# Side-chain swaps in a minibinder against ATP synthase subunit gamma

The target was ATP synthase subunit gamma from Aconoidasida.

Target sequence: MLKPNFSSFMTRCSMLSWNTVEKKKFASDNLRSLSLRIKSVKSIQKITKAMKMVAASKFKGDQRRLEKCSNFSTPLVDVFNRLNKLDIHKKNEELAIIAISSDKGLCGSVNSSVSRLCKKLLENEQVNNELVDNITPNKIYLYGIGEKIRSALSRLHKDKFQVIYNEYNKIPINFLTCSYIAERIMNNNHSNIIIIYNHFKSAISFDTQILSVFSQKQLNKINKKELTHFEFEPEMDYIFKDIYQFYFTSILYNSIIQNLASEQSARMTAMDNASSSATDMLNALSLRYNRARQSKITLELIEIISGANAL

Starting binder sequence: MEDFTEEEIERNLIEVLRLLLKLAEKAMAEIEELMEEEGGDEELEKIMKILKFQREILEEMIEEEENQ

The two are predicted to dock like this:
Amino acid sequence: MLKPNFSSFMTRCSMLSWNTVEKKKFASDNLRSLSLRIKSVKSIQKITKAMKMVAASKFKGDQRRLEKCSNFSTPLVDVFNRLNKLDIHKKNEELAIIAISSDKGLCGSVNSSVSRLCKKLLENEQVNNELVDNITPNKIYLYGIGEKIRSALSRLHKDKFQVIYNEYNKIPINFLTCSYIAERIMNNNHSNIIIIYNHFKSAISFDTQILSVFSQKQLNKINKKELTHFEFEPEMDYIFKDIYQFYFTSILYNSIIQNLASEQSARMTAMDNASSSATDMLNALSLRYNRARQSKITLELIEIISGANAL
Amino acid sequence: MEDFTEEEIERNLIEVLRLLLKLAEKAMAEIEELMEEEGGDEELEKIMKILKFQREILEEMIEEEENQ
Repeated sequence: MLKPNFSSFMTRCSMLSWNTVEKKKFASDNLRSLSLRIKSVKSIQKITKAMKMVAASKFKGDQRRLEKCSNFSTPLVDVFNRLNKLDIHKKNEELAIIAISSDKGLCGSVNSSVSRLCKKLLENEQVNNELVDNITPNKIYLYGIGEKIRSALSRLHKDKFQVIYNEYNKIPINFLTCSYIAERIMNNNHSNIIIIYNHFKSAISFDTQILSVFSQKQLNKINKKELTHFEFEPEMDYIFKDIYQFYFTSILYNSIIQNLASEQSARMTAMDNASSSATDMLNALSLRYNRARQSKITLELIEIISGANAL
Repeated sequence: MEDFTEEEIERNLIEVLRLLLKLAEKAMAEIEELMEEEGGDEELEKIMKILKFQREILEEMIEEEENQ
């Protein structure tokens, strides 16, 4: 007949009770902590899911804006592209750089990519763009659109820059505001003009590009050569100026909209990365919670048995 | 809180964004309270960092919608 030694049983129960108190206390506090952490991670996932749906809707809007701008400007831009005479002005003349950046942060490498290219050009380094690398400019003018390029470049070479243009960071960006910016740049009548911006590819991809733009000086030289075979009235000079203004504004507007779409793409990529980290965390937290709950149930059963035997 | 539909998002974008912002802020407050009770740890700091990131993006989205 197996009767447990009562003294030995009470010693083992005392040891279990001490460990039970520590584990029950730890498991109980741990369960509340784990539950709150799980709740917060689930909130992160819900917010991410909703924000991705918002981003998809905004992407469609940005794509429509790009298509609308393209439809208005494509015939005119095609005419200027066929007049491809950039070589006339590419050496030992001034260069205007229009650098497009965001007003807000949290958009990955969108702003740093643009500022890096600007710094290379200001320091006469190669940027791996054949048209731009062949311009050996005697003077560089810098125009900034968006707050982040202004702050990135003003510290290092403030006295070296000829012009830094901070275009009204709180003004809505539309074709009208772009036409104002374009007109101010055109009035300086630069020999070579480039735009550095982030070209939108998809909701998850973009790349930083340098776009060479016909200047009004380049167009005027082409106009004289190409038009020697045609008779033009004096009114045509005003018409060509207005056509060029529309062309330059259209290219500038398209570049700005592309950069805005790229900002959204970069923010969504960062959001997806954060959400993936949260999902991994949720899986680990759920396992820990279930383990702690199982341990708490086991310890509570041990206390019931110990109390019953003490009777 | 229930999941949002595409229809709800399209109709009431600013209201949806504001509700999401409140959800993020509530979650941040709960985690901050837990950090005060237990002391911070690496996991709680990571959760807080992600929530702060979401709050900042939501605030910018709301600002953009209000300026249109």

All structures and binding changes reflect a model's prediction of each variant's interface, not measurements.

## Helix 1 and the outer salt bridges

Binding was evaluated for I9->Y with E30->D, which was predicted to neither help nor hurt. In binder helix 1, I9 had rested against target M53 and V54, and the larger tyrosine lay against target A50 and M53 instead. The shorter acid at position 30 kept the salt bridge to target K39. Both kinds of contact survived, and the starting design remained the reference, the best design so far.

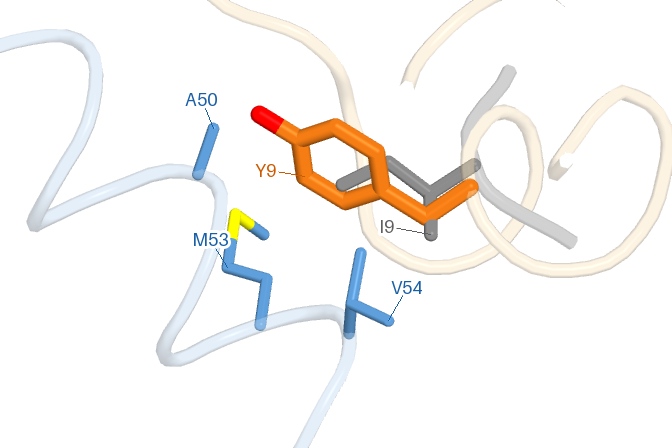
I9->Y beside target A50, M53 and V54, with the old side chain gray, the new one orange and target residues blue. These views use one predicted model apiece and draw its polar contacts as dashes; the discussion ignores those that don't recur across predictions.

The swaps D3->L, L44->I and E65->A probably left the binder holding the target far less tightly, as the model could no longer place it reliably. Binder D3, in the opening loop, and E65, late in helix 2, had formed salt bridges with target K49 and K58, while binder L44 had leaned on target R37. Removing two acids from a basic surface was a plausible cause, although no swap was tested alone.

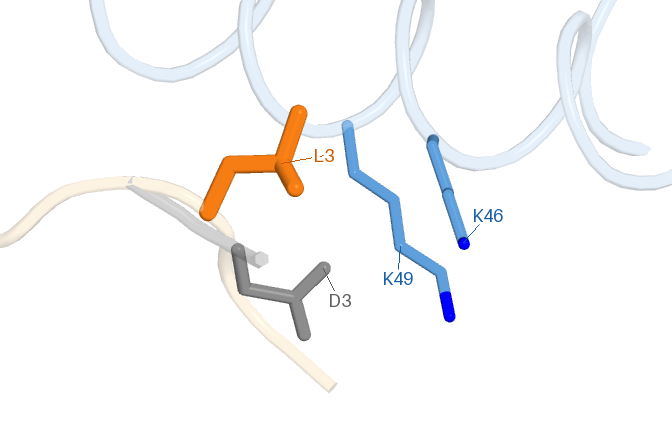
D3->L with target K46 and K49.

## The turn and the middle of helix 2

Set against the reference, D41->E with F53->Y was predicted to underperform by a wide margin. In the binder's turn, E41 preserved the salt bridge to target R37. In helix 2, F53 had contacted target L106 and A270, whereas tyrosine kept only L106, and binder K46 lost its hydrogen bond to target S277. The added hydroxyl may have suited this nonpolar patch poorly, but the contacts did not explain so large a drop.

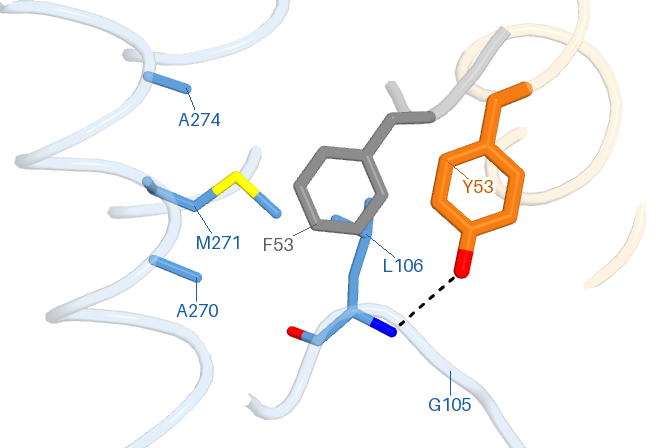
F53->Y among target L106, A270, M271 and A274.

All told, the variant with E37->Y and Q54->H was expected to bind more weakly. Tyrosine at the end of helix 1 gave up a salt bridge to target R32 and only grazed target D29. Binder Q54 had hydrogen-bonded to target T48 and the backbone of target I44, while packing against target I44 and I47. Histidine retained only the I47 contact, suggesting that its ring could not reproduce the amide's reach and geometry.

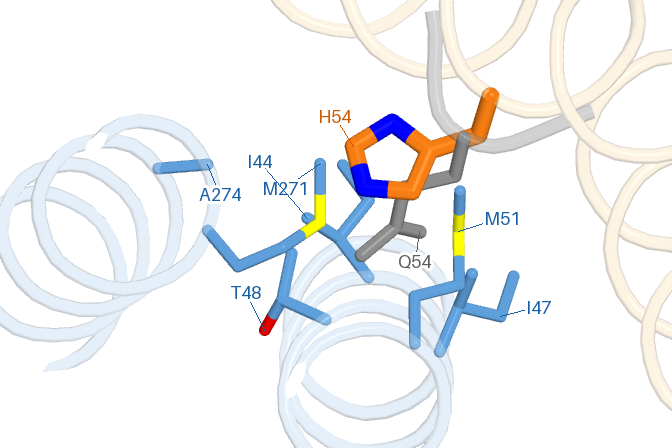
Q54->H with target I44, I47, T48 and M51.

## The N-terminus and the end of helix 1

For M1->E with D3->Q, the prediction was no real difference. Binder M1 had met target K46 through packing and a backbone hydrogen bond, while E1 found no lasting partner. Binder Q3 replaced the salt bridge to target K49 with a hydrogen bond and packing, so a charge there appeared dispensable. Neither swap was kept.

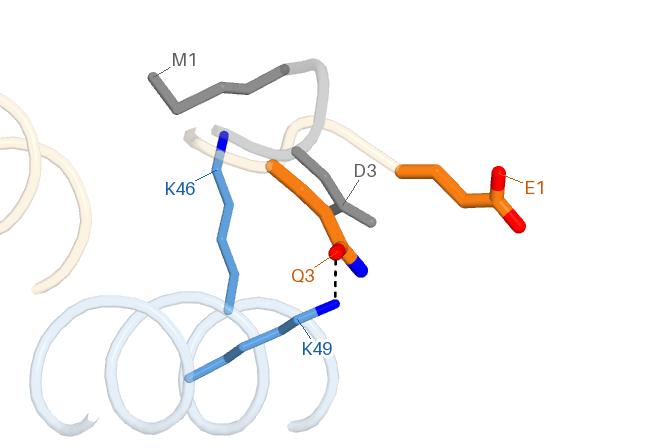
M1->E and D3->Q near target K46 and K49.

According to the model, T5->S, I31->D and E37->R together likely had little effect on binding. Binder position 5 brushed target M53 before and after, and D31 turned a packing contact with target S40 into a hydrogen bond. Arginine at binder position 37 put a like charge beside target R32, implying that the former salt bridge was not essential. The reference stayed unchanged.

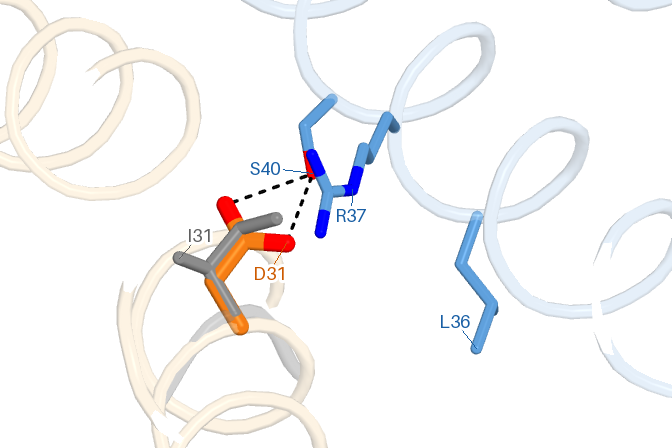
I31->D with target L36, R37 and S40.

## The target-facing sides of both helices

Binding was evaluated for Q54->R with E60->K, which was predicted to hurt severely and gave no dependable bound arrangement. Binder Q54 had made its hydrogen bonds amid nonpolar residues, where a long, charged arginine would probably fit badly. Binder E60 had lain against target K104 and paired with target R267, so lysine there may also have been repelled.

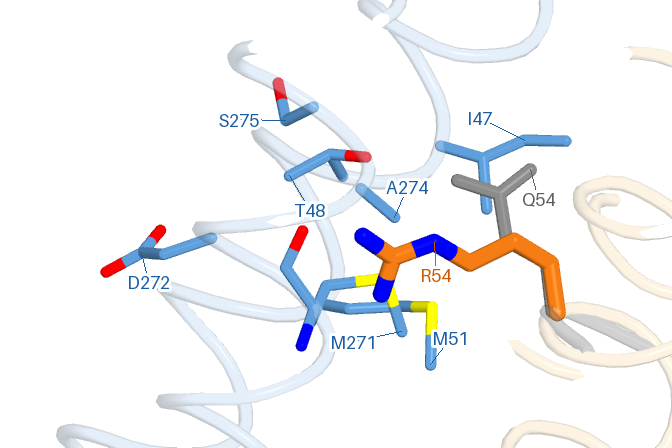
Q54->R, overlaid on the reference pose, with target I47, T48, M51 and M271.

The pair A27->Y and L51->E probably loosened binding greatly, leaving the modelled position of the binder uncertain. Binder A27 had only skimmed target S40 and S43, and binder L51 had covered target I44. A bulky ring may have crowded the first site, and an acid at the second would have been costly to strip of water. The two effects could not be separated.

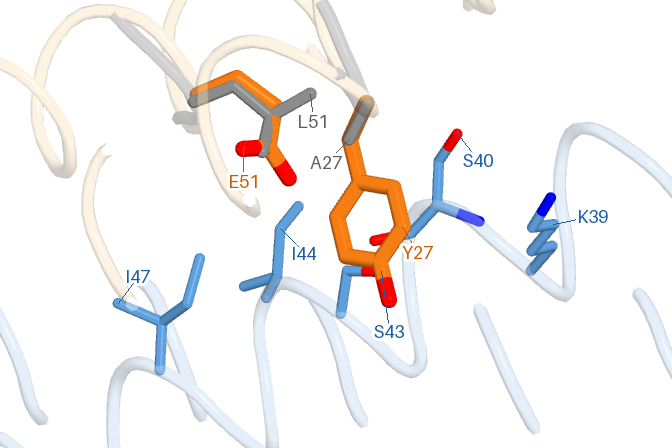
A27->Y and L51->E, overlaid on the reference pose, with target S40, S43, I44 and I47.

Compared with the reference, A27->K with E60->Q was predicted to perform better. Lysine reached far enough to pack against target S43, which alanine had hardly met. Binder Q60 stayed against target K104 but gave up the salt bridge to target R267. Elsewhere, binder F53 gained target M271, and binder N67 hydrogen-bonded to the backbone of target N169. Target K39 lost both its salt bridge with binder E30 and its unfavorable closeness to binder K26. Added packing may have outweighed the lost charge pairs, and this variant became the reference.

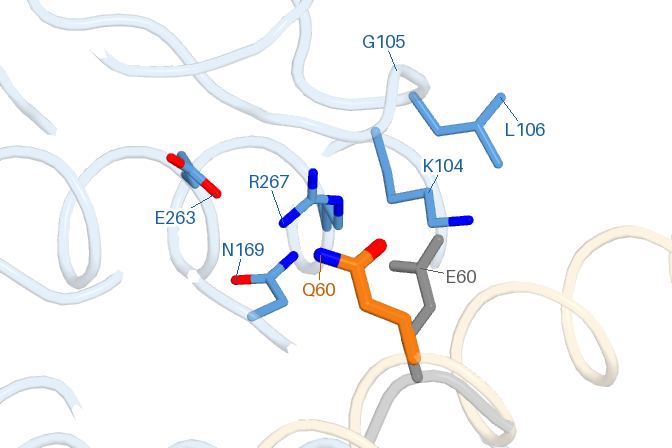
E60->Q with target K104, N169, E263 and R267.

Overall, the variant with L13->M, A24->V and F53->M was computed to bind more strongly. Binder M13 kept target V54 and added K58, while binder V24 turned a glancing contact with target I47 into packing. Binder M53 held target L106 and M271 and exchanged A270 for A274. Nearby, binder Q54 gained target M51 and binder I57 gained target M271, although binder L23 lost target I47. Flexible methionines and a slightly larger residue at 24 plausibly fitted the nonpolar surface more closely. All three swaps entered the reference.

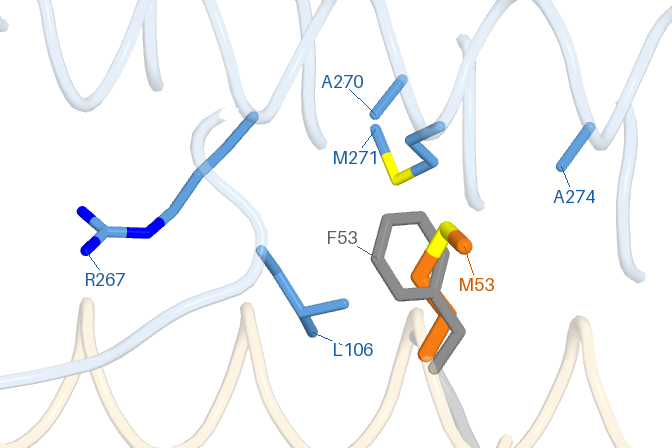
F53->M among target L106, A270, M271 and A274.

## The length of helix 2 and neighboring helix 1 sites

For I47->M with M61->Y, the prediction was weaker binding. Binder M47 kept target R37, V41 and M281 and added I44. Binder M61 had packed against target V54 and Q264, whereas tyrosine lay against V54 and K58 and hydrogen-bonded to Q264. However, binder M13, I31 and I50 lost contact with target K58, S40 and I44, respectively. The new side chains may have gained their contacts at their neighbors' expense, and neither was kept.

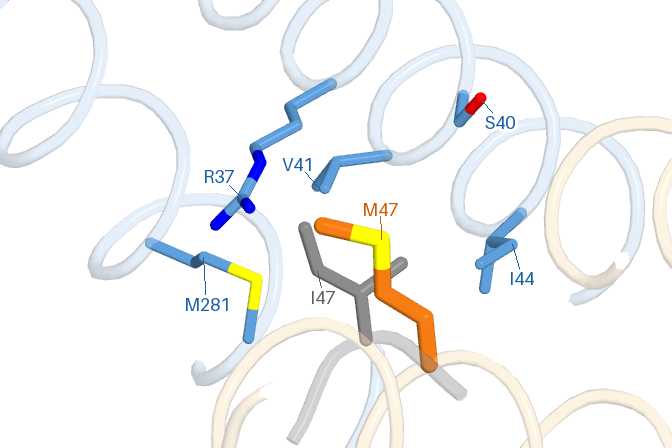
I47->M with target R37, V41, I44 and M281.

By the model's account, K27->T, E30->R and I47->M likely diminished binding sharply, and no reliable complex emerged. In the reference, binder K27 had packed against target S43, binder E30 had grazed target L36, and binder I47 had sat among target R37, V41 and M281. Arginine at 30 may have been repelled by nearby target K39, though its role was not isolated.

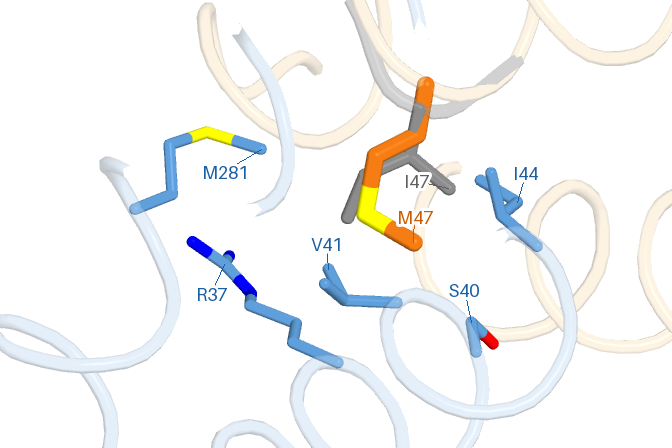
I47->M, overlaid on the reference pose, with target R37, V41, I44 and M281.

Binding was evaluated for I57->V with Q60->N, which was predicted to weaken it. Each swap shortened a helix 2 side chain by one carbon. Binder V57 kept target M51 and R267 but no longer reached M271. Binder Q60 had packed against target K104 and R267 and hydrogen-bonded to the latter, whereas N60 made only a hydrogen bond to K104. Reach appeared to matter in this region.

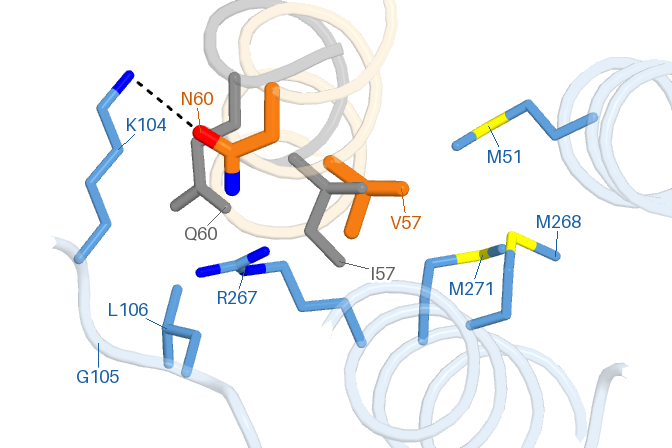
I57->V and Q60->N with target M51, K104, R267 and M271.

As modelled, K27->T with M61->Y probably left the binder less tightly bound. Threonine moved the contact at position 27 from target S43 to S40. Binder Y61 kept target V54, hydrogen-bonded to target Q264 and R267, and again met target K58 as binder M13 lost it. Both variants containing Y61 fared worse, which hinted that the ring competed with M13, but each also carried another swap.

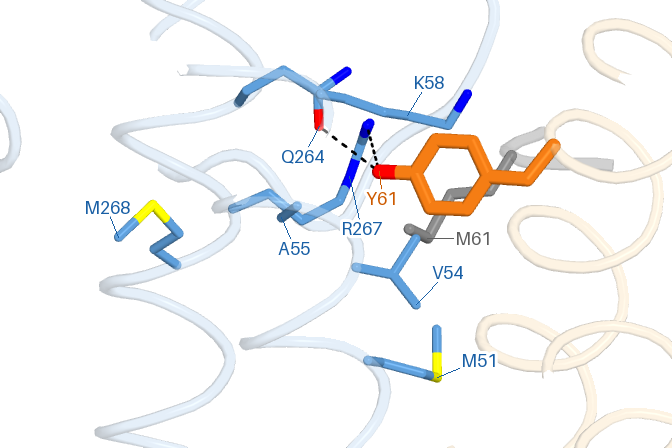
M61->Y with target V54, K58, Q264 and R267.

Against the reference, the set V16->P, E38->I and M53->L was predicted to fall far short, with no trustworthy placement on the target. Binder V16 had only brushed target V54, but proline lacks a backbone amide hydrogen and could have disrupted helix 1. Isoleucine could not replace binder E38's hydrogen bond to target S33 or its salt bridge to target R37. Branched leucine may also have fitted target L106, M271 and A274 less well than methionine.

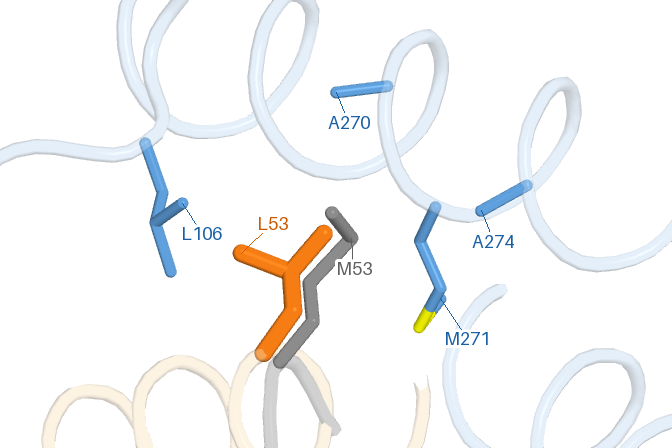
M53->L, overlaid on the reference pose, with target L106, A270, M271 and A274.

## The interface as a whole

The best design carried L13->M, A24->V, A27->K, F53->M and E60->Q. It was predicted to bind better than the starting design, and its interface was modelled with confidence.

Final binder sequence: MEDFTEEEIERNMIEVLRLLLKLVEKKMAEIEELMEEEGGDEELEKIMKILKMQREILEQMIEEEENQ

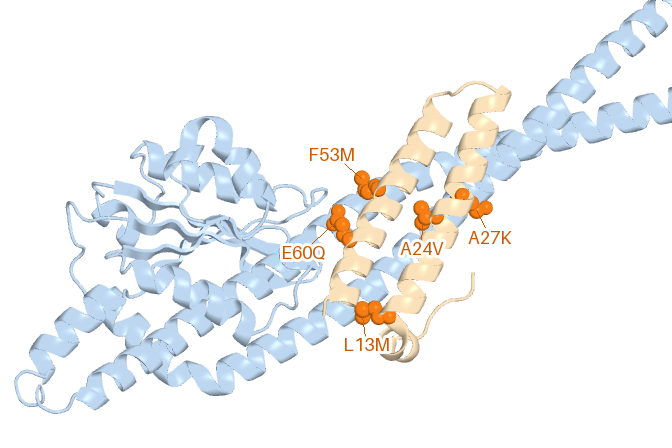
The final complex, with the target pale blue, the binder pale orange and side chains that differ from the start as orange spheres.

The predictions favored a closely fitted nonpolar face. On helix 1, binder I9, M13, L17, L20 and V24 covered the target stretch from I47 to K58. On helix 2, binder I47, I50, L51, M53, I57, L58 and M61 met target V41, I44, M51, V54, L106 and M271. The preferred polar residues were long ones: binder K27 against target S43, Q54 bonded to target T48 and the I44 backbone, and Q60 against target K104 and R267. Binder acids E38, D41 and E43 paired with target R37, and E64 and E65 with target K58.

The predictions tolerated the swaps tried at binder positions 1, 5, 9 and 31. They disfavored variants with new charges at 51 or 54, histidine at 54, positive charges at 30 or 60, tyrosine at 27, 53 or 61, methionine at 47, shortened side chains at 57 and 60, proline within helix 1, or loss of the acids at 38 or 65. Because every variant combined swaps, these preferences for individual positions remained inferences.